# Fitting a nanobody to a ParE-like toxin domain

The site on this target, a ParE-like toxin domain-containing protein from a Dehalococcoidia bacterium, posed a mixed chemical problem. Its helices placed aromatic side chains beside acidic and basic ones, with a strand nearby. A binder had to cover nonpolar surface while accommodating polar groups that are costly to remove from water.

Target sequence: MKSRTEARFWRAVDRLTPEVRRRAGIAFRQFSEDPSTRSLEFKKVGEPSLCSVRVTDAVRALGYLEGDTITWFWIGLHDEYIRRIRTS

Starting nanobody: QVQLQESGGGLVQAGGSLRLSCAASGTTFSSYDMGWYRQAPGKERELVAGIFSTGLTAYADSVKSRFTISRDNAKNTVYLQMNSLKPEDTAVYYCAARDVYDPSKTYWGQGTQVTVSS

Here is the predicted structure of the unmutated complex.
């Protein structure tokens, strides 16, 4: 499974703390190696193919899966994550 | 302290191609997120393409599929391959290095002009 990101994801990463940014790098590397890695909690959370991974207890990332490619468009705090998956 | 030097800009006809290069000095390049931004007259500077230290890429919608960002950590260089150029791609293109450990620190090159004639 291949990963890419959008420009808005790039800007969102710029606002993360250094520790969260480092944890995101680890999470996305683990995802490229094995999406089923337990700590990632990779799952479909909305339509048509809205998927999520866990970066930390408090931080999630969202992407759309199209074919064998996931496009990450958002990373942020759990409260906003819940709002976003509810409206999909 | 990071210093960035862009090269490869110029005048090209619509439909043509250019390859921009950005050489970094003064640091270990592999630990930085690298980006290309552009600014057209009267417009705000916008991200064109980024490549994270992890290798993940990001593209603006307007350049997706036409532009490709890559990095060569051995040469401390990031590249932007620009294909199928359009007049609306005309801008000054800036290389940027984003510090992973301090997100408020971004280093900028002086820019290189790209002009796409119709």
């Amino acid at each position: 499974m291949k990963s890419r990101t959008e420009a808005r994801f790039w800007r969102a990463v710029d606002r993360l703390t250094p520790e969260v940014r480092r944890r995101a790098g680890i999470a996305f590397r683990q995802f490229s190696e094995d999406p089923s890695t337990r700590s990632l909690e990779f799952k479909k959370v909305g339509e048509p193919s809205l998927c999520s991974v866990r970066v930390t207890d408090a931080v999630r990332a969202l992407g759309y899966l199209e074919g064998d490619t996931i496009t990450w468009f958002w990373i942020g705090l759990h409260d906003e994550y819940i709002r976003r998956i509810r409206t999909s | 302290q990071v210093q960035l030097q862009e090269s490869g800009g110029g005048l090209v006809q619509a439909g043509g191609s250019l390859r921009l290069s950005c050489a970094a000095s003064g640091t270990t390049f592999s630990s930085y997120d690298m980006g290309w931004y552009r600014q057209a007259p009267g417009k705000e500077r916008e991200l064109v393409a980024g490549i994270f230290s992890t290798g993940l890429t990001a593209y603006a919608d307007s350049v997706k599929s036409r532009f490709t960002i890559s990095r060569d950590n051995a040469k401390n260089t990031v590249y932007l391959q620009m294909n199928s150029l359009k007049p609306e791609d005309t801008a000054v293109y800036y290389c940027a290095a984003r510090d992973v450990y301090d997100p408020s620190k971004t280093y900028w090159g002086q820019g290189t002009q790209v002009t796409v004639s119709s």

All structures and outcomes here were computed, and none was measured. Numbering is sequential along each chain rather than by an antibody scheme, and residues belong to the nanobody unless marked as the target's. Each variant was made from, and compared with, the best design so far, called the baseline.

## CDR2 and the periphery of CDR3

The Y59Q and K105R variant showed better predicted binding and became the baseline. In CDR2, Y59 had only grazed the target, whereas Q59 formed a backbone-to-backbone hydrogen bond with target strand residue T5. Position 105 in CDR3 made no lasting contact as lysine or arginine. The new bond offered a plausible explanation, but the mutations were not separated.

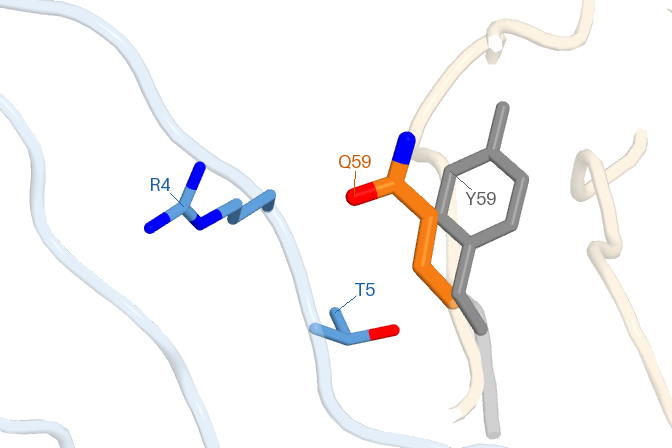
Y59Q beside target R4 and T5, with the old side chain gray, the new one orange and target residues blue. In every panel, a dashed line is a polar contact in that particular model; the text goes by what most predictions agree on, which may be fewer bonds.

T54F, in CDR2, was expected to bind much more tightly than the baseline and was carried forward. Threonine had rested against target G25 alone, while phenylalanine also reached target F28 and R29. Glycine leaves room on a helix surface, and the larger ring probably filled that space between bulkier neighbors.

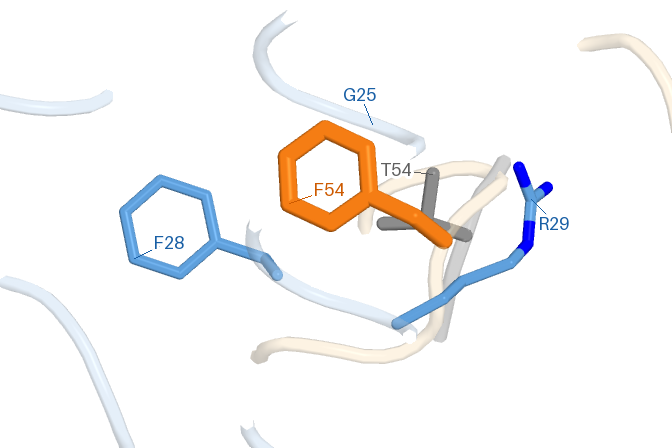
T54F with target G25, F28 and R29.

For T106M in CDR3, the prediction was essentially no change in binding. Neither side chain engaged the target steadily, and the baseline stood.

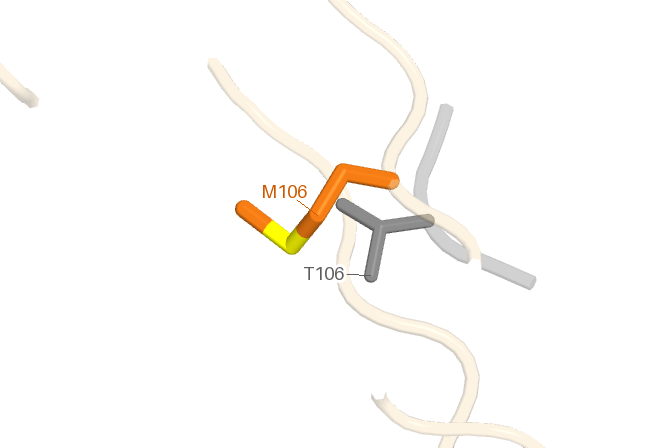
T106M, with no target residue near enough to draw.

Modeling suggested that with Q59Y and V100P the binder retained its affinity, and the pair was not adopted. Tyrosine gave up the backbone bonds that Q59 now made with target T5 and A7. In CDR3, proline kept valine's contact with target R21, and Y101 settled against target P18. The gain may have offset the losses.

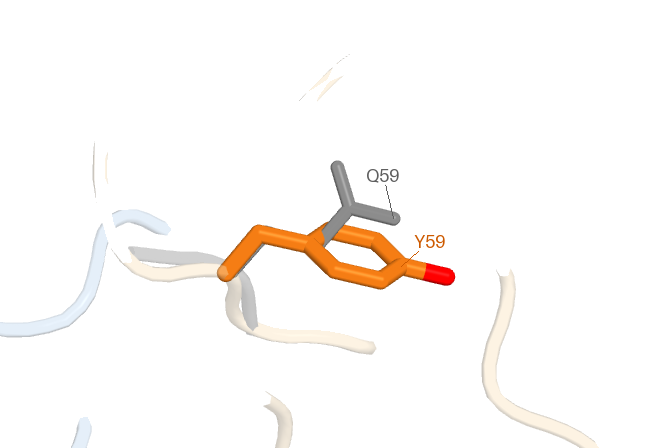
Q59Y, with no target residue within drawing range.

Computationally, the binder carrying F54T and V100P bound far less favorably than the baseline. Threonine lost the ring's contacts with target F28 and R29, and proline only brushed target R21. Since T54F alone had brought a large gain, its reversal was the likely main cause.

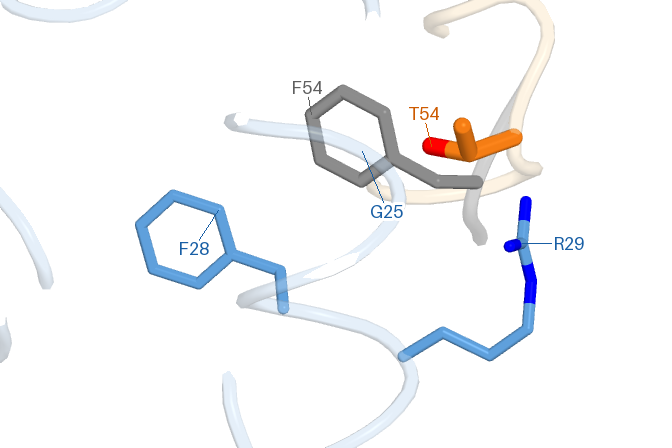
F54T with target G25, F28 and R29.

## Around target W10 and the nearby strand

According to the structural model, A58G with R98I greatly decreased binding. R98 in CDR3 had lain against target W10, hydrogen-bonded to its backbone and formed a salt bridge with target D14. The shorter, uncharged isoleucine did none of this. In CDR2, glycine lacked the methyl group with which A58 had met target T5 and W10. Hydrogen bonds from framework Y37 to target W10 and from Q59 to target A7 also disappeared, so the damage could not be assigned to one mutation.

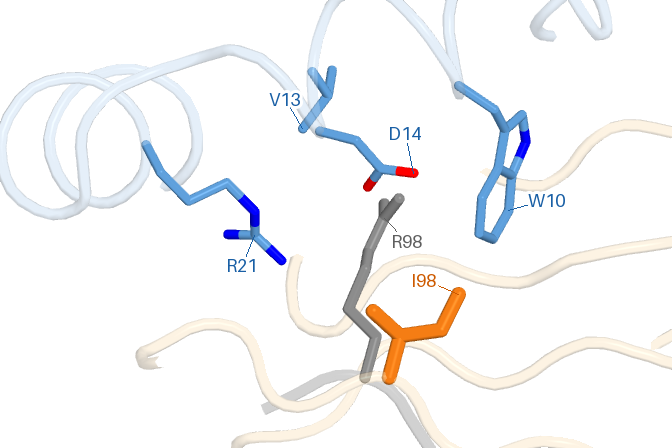
R98I with target W10, V13, D14 and R21.

The F52L and Y101K variant showed much poorer predicted binding. F52 in CDR2 had spanned target T5, F9, W10 and V13, of which leucine reached only F9 and W10, suggesting that this largely nonpolar patch suited a broad ring. In CDR3, lysine lost tyrosine's faint contact with target P18. D33 and Y37 also let go of target W10, L47 left target A7, and D33 came near the like charge of target D14.

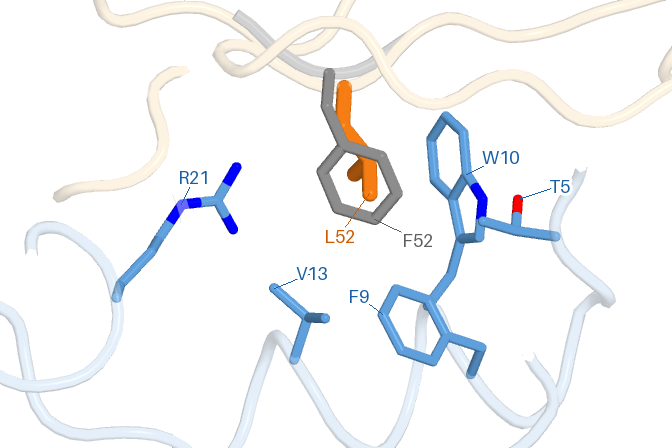
F52L with target T5, F9, W10, V13 and R21.

The CDR2 variant L56H and Q59V was expected to bind far less tightly. Histidine preserved leucine's contacts with target S3, T5 and F28 and added a hydrogen bond to that serine, while valine lost the backbone bonds to target T5 and A7. The cost may have come from those losses, from burying a more polar side chain at 56, or from both.

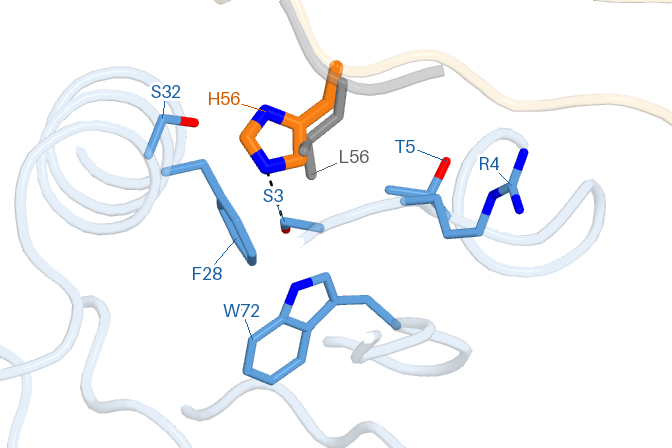
L56H with target residues including S3, T5 and F28.

For S53R with R98E, the prediction was sharply reduced binding. Previously, the backbone of S53 in CDR2 had bonded to target R29, and R98 had paired with target D14. The variant could not be placed reliably on the target, so its contacts were unknown. Repulsion was plausible, since each mutation introduced a charge matching that of the former partner.

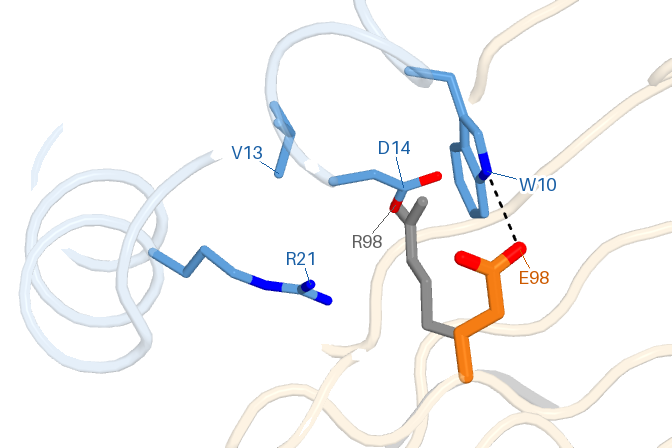
R98E with target W10, V13, D14 and R21.

Modeling suggested that with G50R and R98H the binder lost much of its affinity, and again no dependable arrangement emerged. G50 in CDR2 had sat just within reach of target W10, where arginine might not fit. Histidine, shorter than arginine and mostly neutral, was unlikely to preserve the salt bridge to target D14.

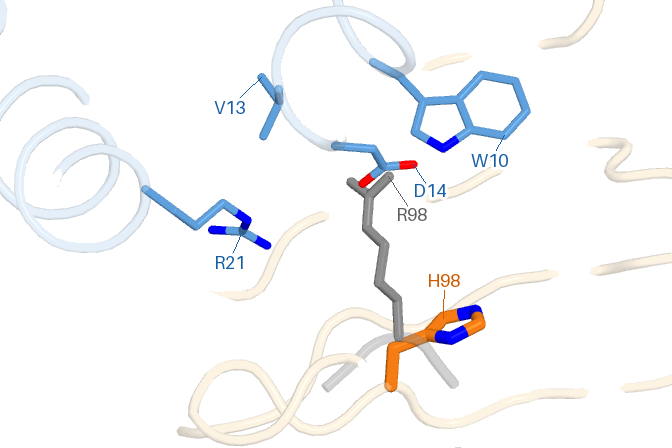
R98H with target W10, V13, D14 and R21.

Computationally, the binder carrying G50W alone bound far less favorably, and its position on the target was uncertain. Glycine's slight contact with target W10 was therefore probably no sign of a cavity to fill. More likely, the absence of a side chain left room for the target's ring.

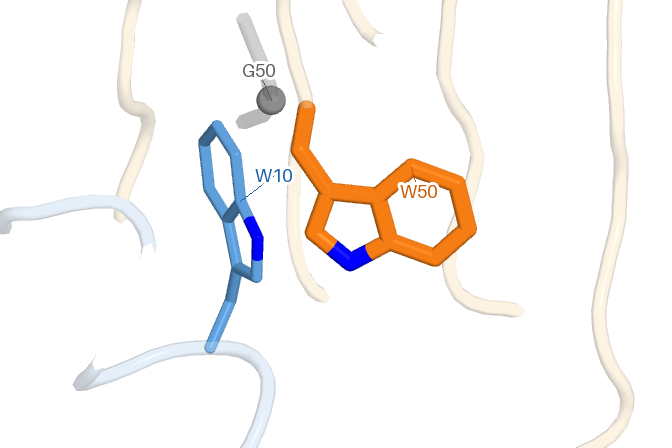
G50W beside target W10.

According to the structural model, R98D strongly decreased binding. Aspartate lost arginine's hold on target W10 and replaced the salt bridge with a negative charge near target D14. Y37 also lost its hydrogen bond to target W10. This variant isolated position 98 and, read alongside the isoleucine, glutamate and histidine variants, suggested a need for both reach and positive charge.

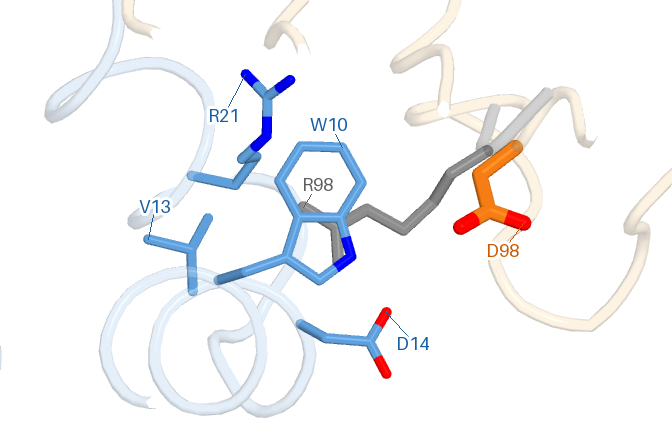
R98D with target W10, V13, D14 and R21.

## CDR3 beside the target's loop

The V100P and T106M variant showed better predicted binding and became the new baseline. Proline gave up valine's contact with target R21, and methionine lightly touched target D14. Nearby, P103 gained contact with target T17 and R21, and R98 with target V13, although A58 left target T5 and Q59 lost its backbone bonds.

Proline restricts the backbone and may have reseated CDR3. However, T106M alone had been neutral and V100P was never tried alone, so the gain could be credited only to the pair.

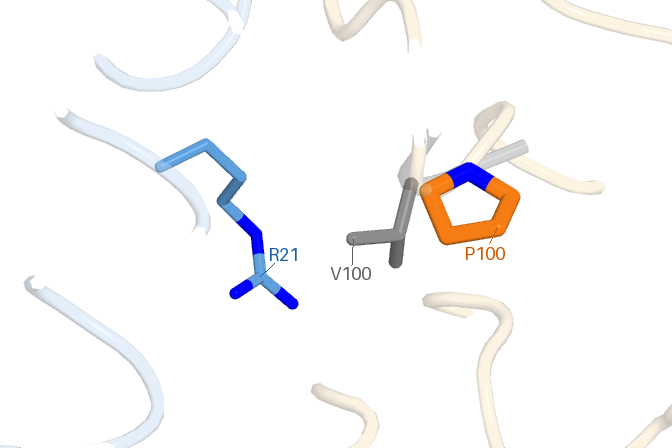
V100P beside target R21.

## CDR2 and CDR1 across the target's helices

The CDR2 variant I51Y and A58H was expected to bind far less tightly than this baseline. Position 51 only skimmed target W10 with either side chain. Histidine traded alanine's contact with that tryptophan for contact with target E6 and A7 and hydrogen bonds to the backbone of target T5 and A7. R98 gained contact with target D14, but L47 lost target A7, and P103 lost target T17 and P18. The added bulk may have shifted the whole binder.

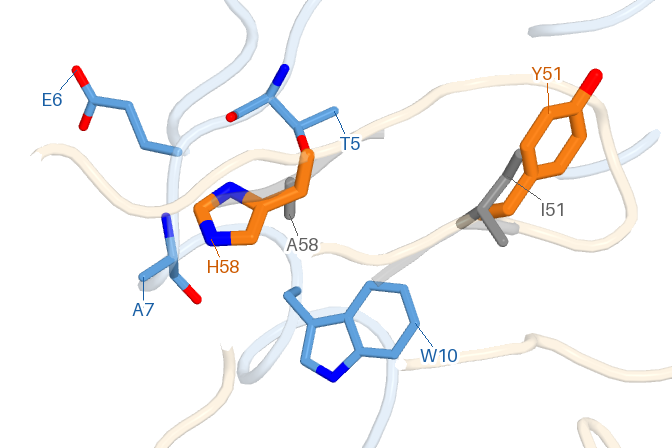
A58H and I51Y with target T5, E6, A7 and W10.

For F52V with F54Q, the prediction was a large reduction in binding, with no trustworthy placement of the binder. F52 had covered the patch around target F9 and W10, and F54 had by now spanned target R21, G25, F28 and R29. Substituting a small side chain and a polar one probably removed too much nonpolar contact.

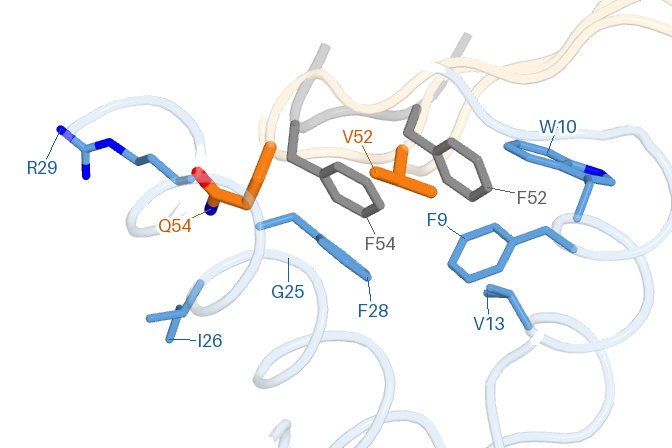
F54Q and F52V with target residues including F9, W10, G25 and F28.

Modeling suggested that with S53G and F54Y the binder lost a great deal of affinity. Glycine forfeited the hydrogen bonds from S53 to target R21 and R29. Tyrosine stayed against target G25 and F28 but lost both arginines, while F52 left target T5 and P103 left target T17. Either a looser loop or the added ring hydroxyl could have been responsible.

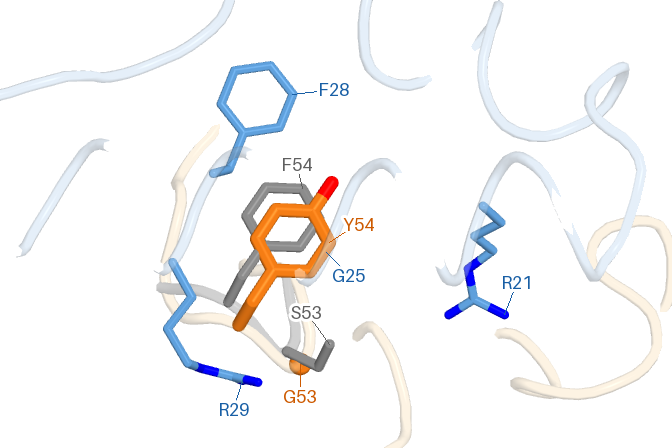
F54Y and S53G with target R21, G25, F28 and R29.

Computationally, the binder carrying D33R and S104M bound far less favorably. D33 in CDR1 had formed a salt bridge with target R21. Arginine instead paired with target D14 and bonded to the backbone of target W10, while still lying against that residue. These were already the partners of R98, so the arginines may have competed. Hydrogen bonds from Y37 to target W10 and from S53 to target R21 vanished, as did the contact of F52 with target T5. In CDR3, methionine lost serine's marginal contact with target D14, and its share of the outcome was unresolved.

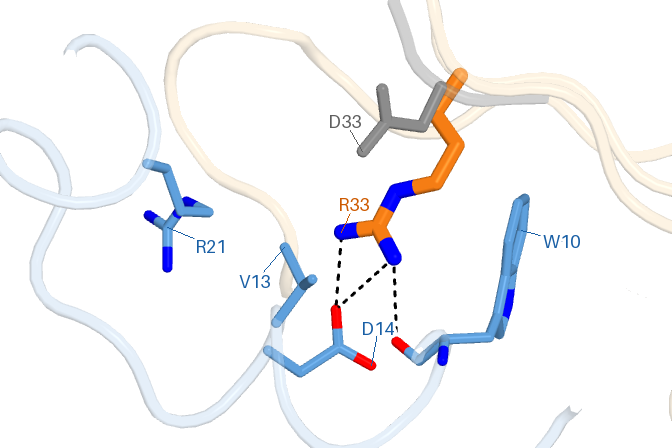
D33R with target W10, V13, D14 and R21.

## The whole interface

The best design carried T54F, Y59Q, V100P, K105R and T106M. It was predicted to bind far better than the starting nanobody, with a confidently modeled interface.

Final sequence: QVQLQESGGGLVQAGGSLRLSCAASGTTFSSYDMGWYRQAPGKERELVAGIFSFGLTAQADSVKSRFTISRDNAKNTVYLQMNSLKPEDTAVYYCAARDPYDPSRMYWGQGTQVTVSS

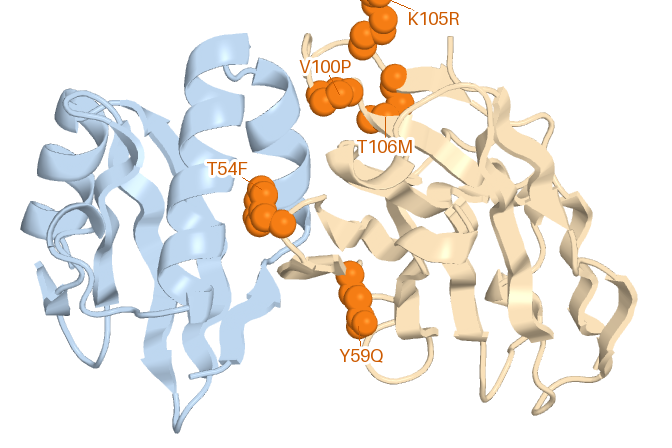
The final complex, with the target pale blue, the binder pale orange and side chains that differ from the start as orange spheres.

The predictions favored phenylalanine at 54 over target G25 and F28, and arginine at 98 to engage target W10 and D14. Paired mutations gave less direct support for phenylalanine at 52, leucine at 56, alanine at 58, and D33 and S53 as polar partners for target R21. Framework Y37 and L47 completed the surroundings of target W10, and P100 with M106 was favored in a CDR3 that laid P103 against the target.

The predictions disfavored bulk at 50, a short or acidic side chain at 98, and variants that removed the phenylalanines from CDR2. Added hydrogen bonds did not rescue variants that disturbed existing contacts. In the models, this target preferred broad rings on its nonpolar patches, opposite charges facing its D14 and R21, and room for its W10.